Interviewer: What surface does the binder cover? The target is a bacterial Lon N-terminal domain-containing protein: MELYKSIFTTGLPRLMLPLFPLKLAVLPKEVLPLHIFEDRYKEMIAECISSDSLFGMIYREKGEFSKIGCAVKVYKTLNKYEDGKYDILIKGCYRFKIINYMKKNNLWYGDIKEIDEHYDLMDPKIFNYILDKYLKVLLSNNANQNIQDELNKSISFDFTKNLIIPTQIKQEFLELDDEFSRMKYIEKFLDTILNSDNNTMNLSIKDKILN

The starting design is a 64-residue minibinder: MSEDEEKLYRQLFSLMNKLDKAEEDGDKEKVLEVAREIRRFVKENNMYEYEGYHEDIVEFYANQ

Co-folded model of the target and the binder:
Amino acid sequence: MELYKSIFTTGLPRLMLPLFPLKLAVLPKEVLPLHIFEDRYKEMIAECISSDSLFGMIYREKGEFSKIGCAVKVYKTLNKYEDGKYDILIKGCYRFKIINYMKKNNLWYGDIKEIDEHYDLMDPKIFNYILDKYLKVLLSNNANQNIQDELNKSISFDFTKNLIIPTQIKQEFLELDDEFSRMKYIEKFLDTILNSDNNTMNLSIKDKILN
Amino acid sequence: MSEDEEKLYRQLFSLMNKLDKAEEDGDKEKVLEVAREIRRFVKENNMYEYEGYHEDIVEFYANQ
């Protein structure tokens, strides 16, 4: 199924990606839980599970779709209800641009173009400086995380794991074109957290970042 | 995902299922009650990805 993604770039009559529009942003490699309760999405999720196929998460606010979304897979089923509802974990796979979209049977479908990612390495000194900031944020939040796993970071999307990131910030991050821009964005985000009042680890830090 | 995070999401999903049932029953007072509970739970646990998820529901029913 992933093998056929590149043919969508030509606009040929091909499988279009089913879309799940929400006020929610998903990043590559991110694992997120979803509660699936609407009939149209129950069927879509059942099909994705049975066919091991992807669907597109796309941020939507006030009827407007963002131009860039994330193709996701059902990573784990936590619960399947008797009425066909699902509690699932999804995992971000790749970013895409929406070329065109249509609605069929109350479900959105996207003609999408997978974004070809180039993860050029930053200067190792700069990369490690940002990694050090990331680790400081994790430790200051009294996290009992496996620090050694966190040392194996190699790309910008590795740095959002275990961070609480407001949805609008995640969508802005998702839409940055290149690795250096994303790494600088995450550095700015980390600086905001580290420069906050040390007595408070609360929602006000998030408000400062958003504003 | 840690076991603590999974526990929080299971609690959130339990509330979401309760909201679903209240909506199916047409119980507007219960929908508002549960939607406010979800909003509080999301804010108290810093679940940013869900901040806007139920605000439209709360706004709609609070203006009834």
């Amino acid at each position: 199924m992933e093998l056929y993604k590149s043919i969508f770039t030509t606009g040929l009559p091909r499988l279009m990606l089913p879309l799940f529009p929400l006020k929610l942003a998903v990043l590559p490699k991110e694992v997120l839980p979803l509660h699936i309760f609407e009939d149209r999405y129950k069927e879509m999720i059942a099909e994705c599970i049975s066919s091991d196929s992807l669907f597109g998460m796309i941020y939507r606010e006030k009827g407007e779709f963002s131009k860039i979304g994330c193709a996701v897979k059902v990573y784990k089923t936590l619960n399947k209800y008797e009425d066909g509802k699902y509690d699932i974990l999804i995992k971000g796979c790749y970013r895409f641009k929406i070329i065109n979209y249509m609605k069929k049977n109350n479900l959105w479908y996207g003609d999408i173009k997978e974004i070809d990612e180039h993860y050029d390495l930053m200067d190792p000194k700069i990369f490690n400086y940002i990694l050090d900031k990331y680790l400081k944020v994790l430790l200051s939040n009294n996290a009992n995380q496996n620090i050694q796993d966190e040392l194996n970071k190699s790309i910008s999307f590795d740095f959002t794991k275990n961070l609480i990131i407001p949805t609008q910030i995640k969508q802005e991050f998702l839409e940055l074109d290149d690795e250096f821009s994303r790494m600088k964005y995450i550095e700015k985000f980390l600086d905001t957290i580290l420069n906050s009042d040390n007595n408070t680890m609360n929602l006000s830090i998030k408000d400062k970042i958003l504003n | 995902m840690s076991e603590d995070e999974e526990k929080l999401y299971r609690q959130l999903f339990s509330l979401m299922n309760k909201l679903d049932k209240a909506e199916e029953d047409g119980d507007k007072e219960k929908v508002l009650e549960v939607a406010r509970e979800i909003r509080r739970f999301v804010k108290e646990n810093n679940m940013y990805e869900y901040e806007g998820y139920h605000e439209d529901i709360v706004e709609f029913y609070a203006n009834q």

Designer: Its first and third helices lie across a surface of mostly strands and loops, where the target's P33, L34, H35 and L78 sit near charged residues such as D83 and K85. All structures and binding outcomes here are model predictions, not measurements.

Interviewer: In which direction does N46G push binding?

Designer: Nowhere; predicted binding stays put. This binder loop position only grazes the target's I164 with either residue, so the side chain seems to contribute little.

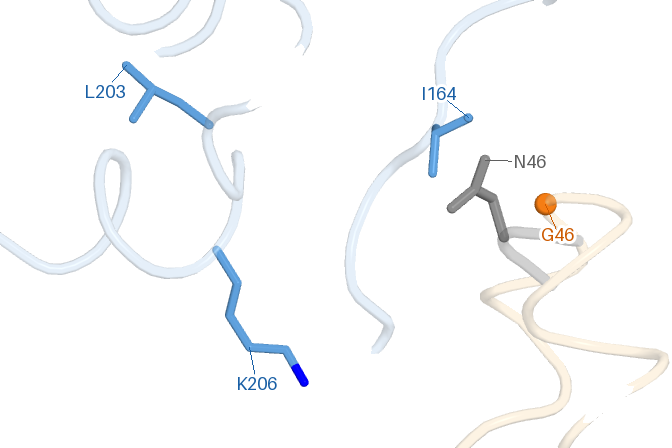
N46G near the target's I164, with the old side chain gray, the new one orange and target residues blue. Only one of the repeated predictions is pictured each time, with dashes for its possible hydrogen bonds; the text goes by what most predictions agree on, which may be fewer bonds.

Interviewer: How would you rate N17H, in the first helix?

Designer: Highly beneficial, by prediction, and it becomes the best design so far. Asparagine rests on the target's Y81 and hydrogen-bonds to K85. Histidine lies against Y81, D83 and K85 and hydrogen-bonds to D83. Its ring may fill this polar spot better, though the whole pose also shifts.

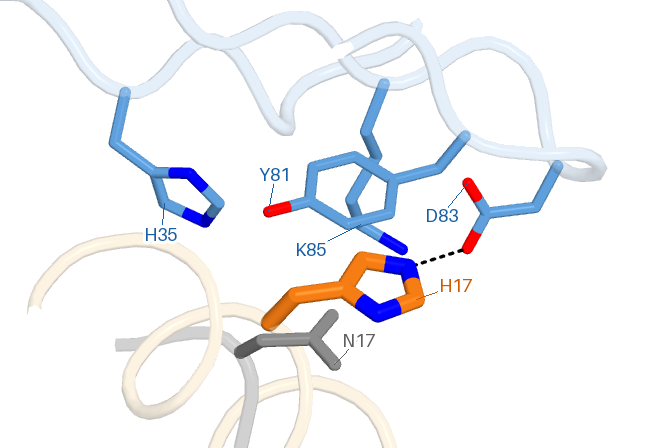
N17H with the target's H35, Y81, D83 and K85.

Interviewer: Which way does binding move with D56S, in the third helix?

Designer: Downward, the model says. Aspartate has no steady contact in this pose, and serine only brushes the target's L22 and K23. The binder shifts and its H17 loses the bond to D83, but the local contacts don't explain the decline.

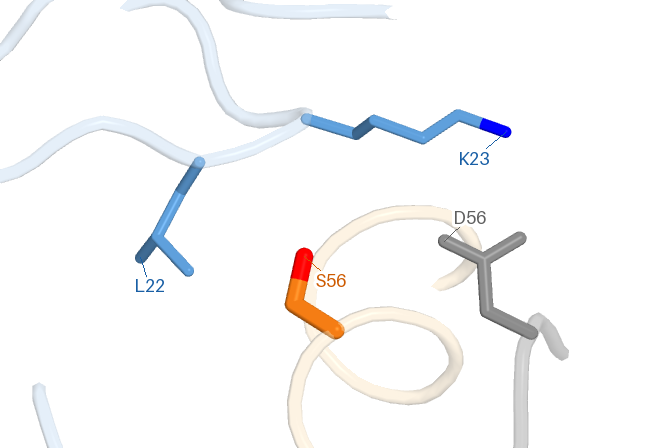
D56S by the target's L22 and K23, with the old binder overlaid on the new pose.

Interviewer: Does the F13M mutant outperform the best design so far?

Designer: No, it is predicted to underperform badly. In the first helix, phenylalanine nestles against the target's P33, L34, H35 and D87. Methionine reaches L78 but gives up L34 and H35, and the pose moves. A slender, flexible chain probably fills this site poorly.

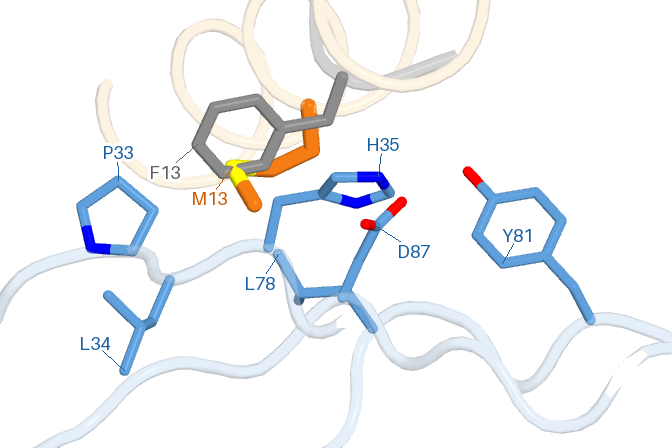
F13M among the target's P33, L34, H35, L78 and D87.

Interviewer: Would H17Q be worth keeping?

Designer: No, predicted binding declines. Glutamine keeps the contact with the target's Y81 but loses D83 and K85, which suggests that a polar side chain alone cannot replace the ring.

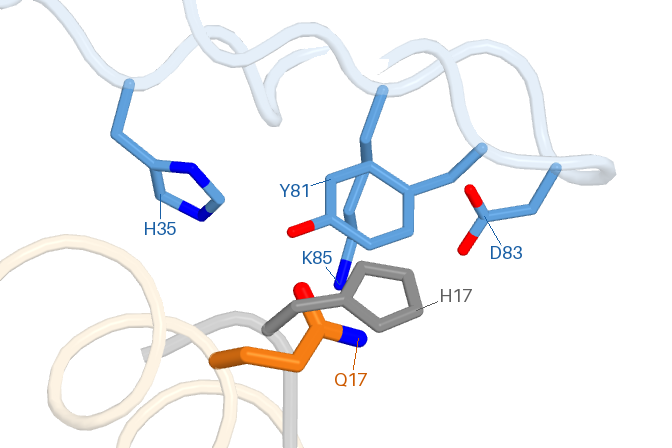
H17Q with the target's H35, Y81, D83 and K85.

Interviewer: Is F13K an improvement?

Designer: No, a large predicted regression. The model cannot place this mutant confidently, so its contacts are unknown. Burying a charge where phenylalanine meets the target's P33 and L34 is plausibly costly.

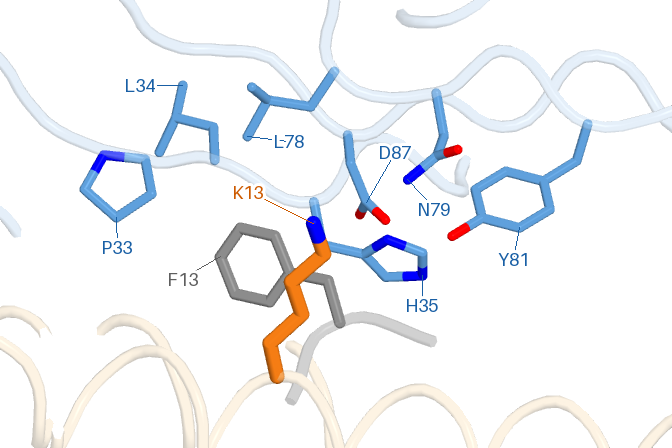
F13K near the target's P33, L34, H35 and D87.

Interviewer: Where does H17E push binding?

Designer: Sharply downward, in the prediction. Glutamate still touches the target's Y81 and forms a salt bridge with K85, but it puts a negative charge beside D83, histidine's hydrogen-bond partner. Repulsion may outweigh the new bridge.

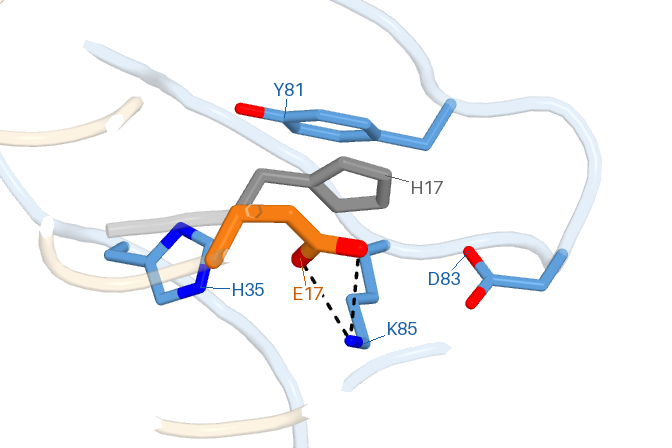
H17E with the target's Y81, D83 and K85.

Interviewer: How do you rate H54L, in the third helix?

Designer: Strongly beneficial, as modelled, so it joins N17H in the best design so far. Neither residue steadily touches the target. The pose shifts, bringing the binder's Y9, F13 and N46 against the target's L89, L78 and I164 respectively, while H17 loses its bond to D83. Leucine favors helices and may improve the binder's own packing, but that is an inference.

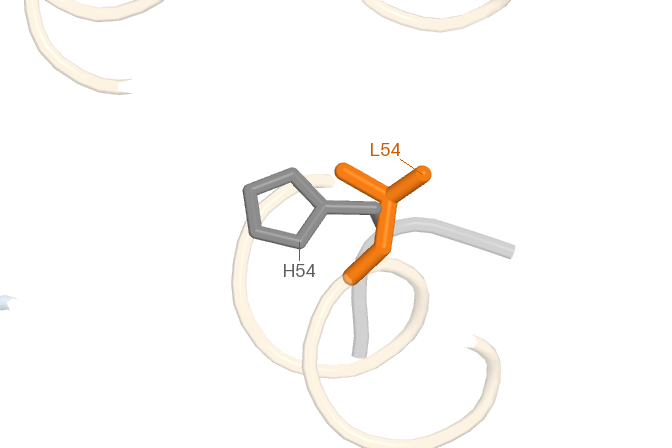
H54L, with the old binder overlaid on the new pose and no target residue close enough to draw.

Interviewer: Which direction does binding take with F60K?

Designer: It is predicted to stay about flat. This third-helix phenylalanine leans on the target's F37 and E38. Lysine trades that for a salt bridge with E38 while approaching the positive R40, so gains and losses may cancel.

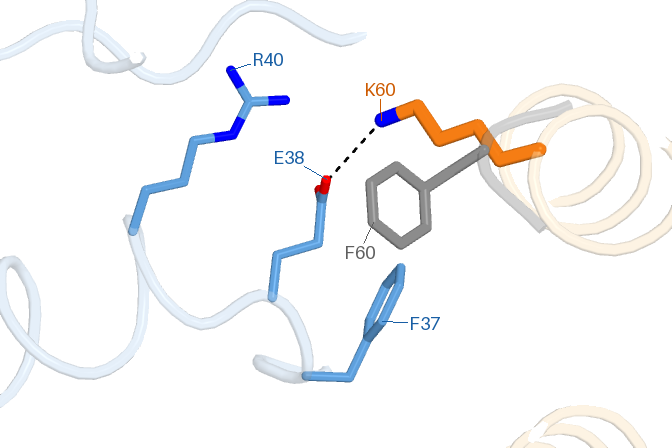
F60K with the target's F37, E38 and R40.

Interviewer: Does E49N, in the same helix, beat the best design so far?

Designer: No, predicted performance is on par. Glutamate's contact with the target's L24 gives way to a hydrogen bond from the binder's backbone to T167, apparently an even exchange.

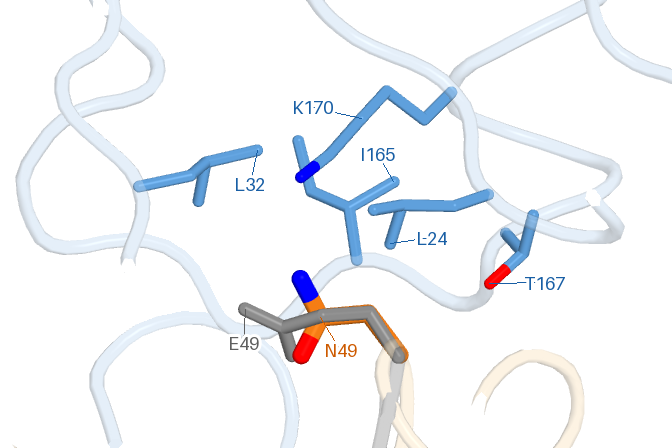
E49N near the target's L24, T167 and K170.

Interviewer: Is E24Q, in the first helix, worth adopting?

Designer: No, binding is expected to decline. Glutamate forms a salt bridge with the target's K85 despite lying near D83, whereas glutamine hardly reaches either. Here the attraction seems to matter more than the repulsion.

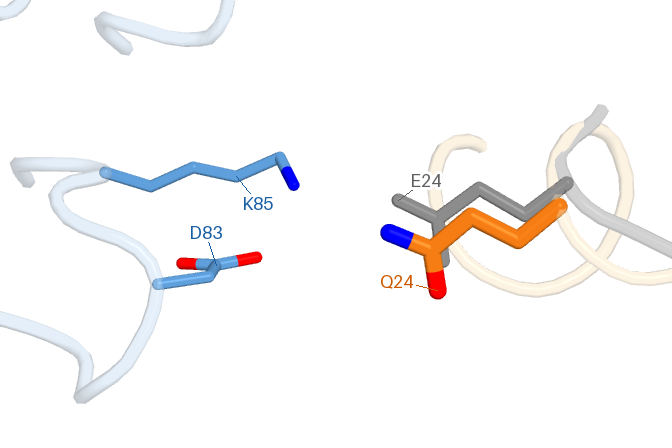
E24Q with the target's D83 and K85.

Interviewer: Does I57S improve binding?

Designer: No, the model shows a large regression. Isoleucine in the third helix sits against the target's F37, while small, polar serine makes no lasting contact. The binder's E55 also loses its salt bridge to the target's K23. Hydrophobic bulk here probably holds the helix in place.

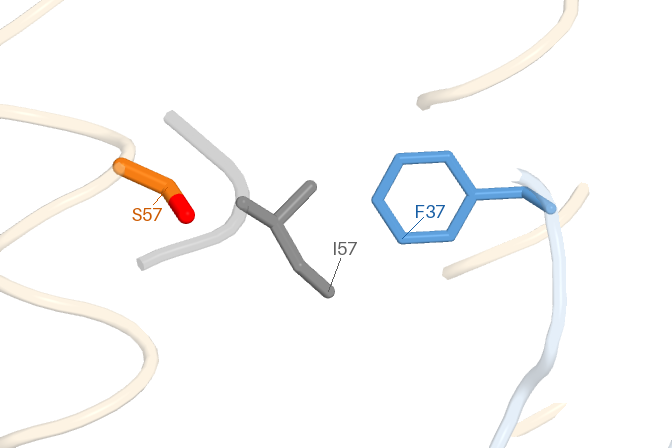
I57S beside the target's F37.

Interviewer: In which direction does E55D push binding?

Designer: Neither; the prediction hardly moves. The shorter aspartate loses the salt bridge and only skims the target's K23, so that bridge looks dispensable.

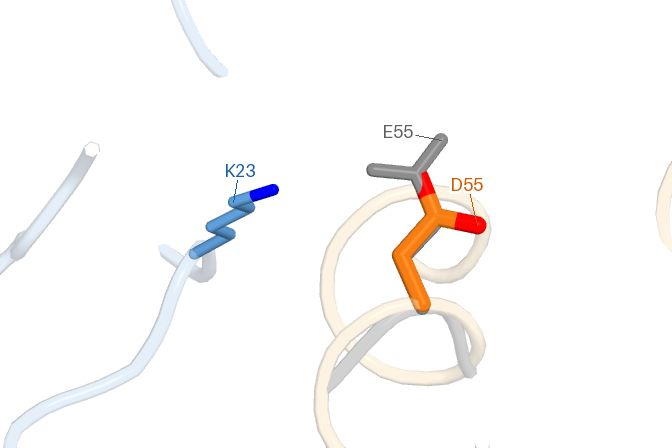
E55D beside the target's K23.

Interviewer: How would you rate F13Y?

Designer: Very harmful, by prediction. Tyrosine keeps most of phenylalanine's contacts and hydrogen-bonds to the backbone of the target's I88, but loses L34. The binder's E6 and R10 also lose their hold on the target's K76 and L78. Accommodating the hydroxyl may disturb a snug fit.

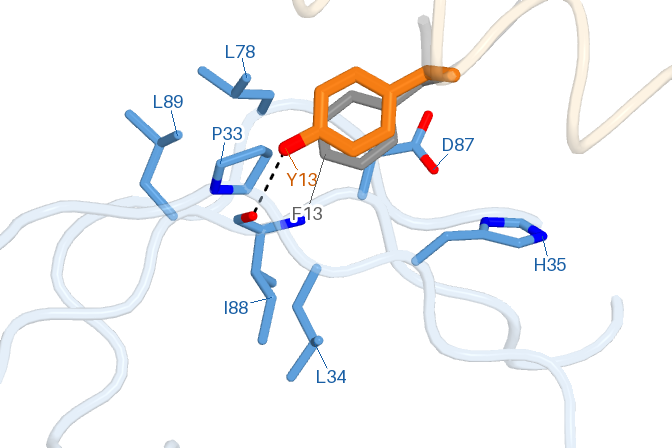
F13Y among the target's P33, L34, H35, L78, D87 and I88.

Interviewer: Which way does binding move with F13L?

Designer: Upward, the model says, and the mutation is kept. Leucine gives up the target's L78 but retains P33, L34, H35 and D87, while the binder's Y9 gains a hydrogen bond to the target's V31 backbone. Like phenylalanine, and unlike methionine or tyrosine, it touches L34. Its compact, nonpolar shape may let the helix settle better.

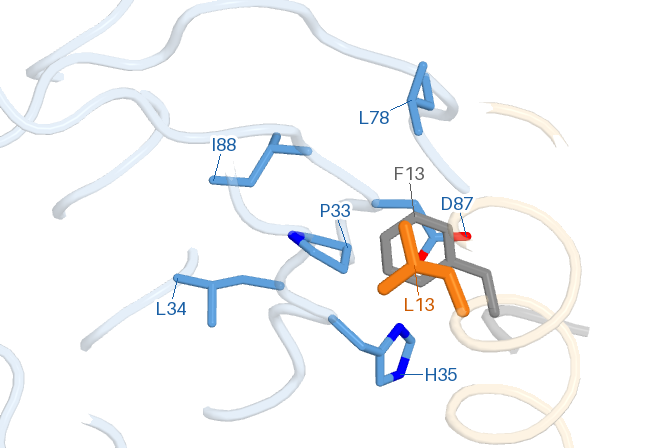
F13L among the target's P33, L34, H35, L78 and D87.

Interviewer: Which design comes out best overall?

Designer: F13L+N17H+H54L, predicted to bind far better than the start, with a confidently modelled interface: MSEDEEKLYRQLLSLMHKLDKAEEDGDKEKVLEVAREIRRFVKENNMYEYEGYLEDIVEFYANQ

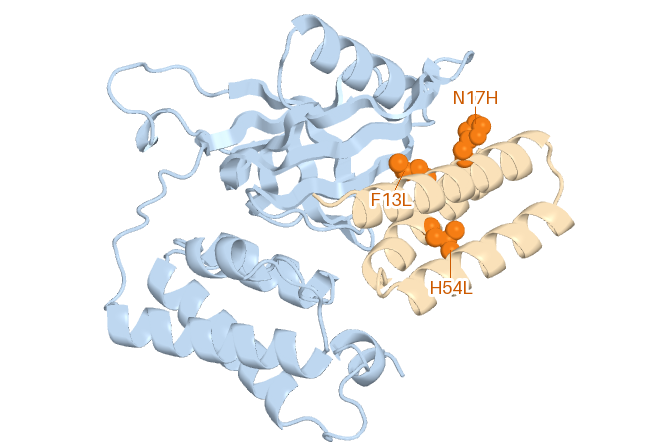
The final complex, with the target pale blue, the binder pale orange and the changed side chains as orange spheres.

Interviewer: What does this target want from a binder?

Designer: The predictions favor two hydrophobic anchors on the binder: leucine at 13, against the target's P33, L34 and H35, and isoleucine at 57, against F37. They also favor histidine at 17 beside the target's Y81, and glutamate at 24 paired with K85. Leucine at 54 and aspartate at 56 are preferred for less clear reasons. Binder positions 46, 49, 55 and 60 tolerate the one mutation tried at each.

The predictions argue against methionine, lysine or tyrosine at 13, glutamine or especially glutamate at 17, removing the charge at 24, and serine at 56 or 57. An added hydrogen bond or salt bridge does not appear to make up for a poor fit.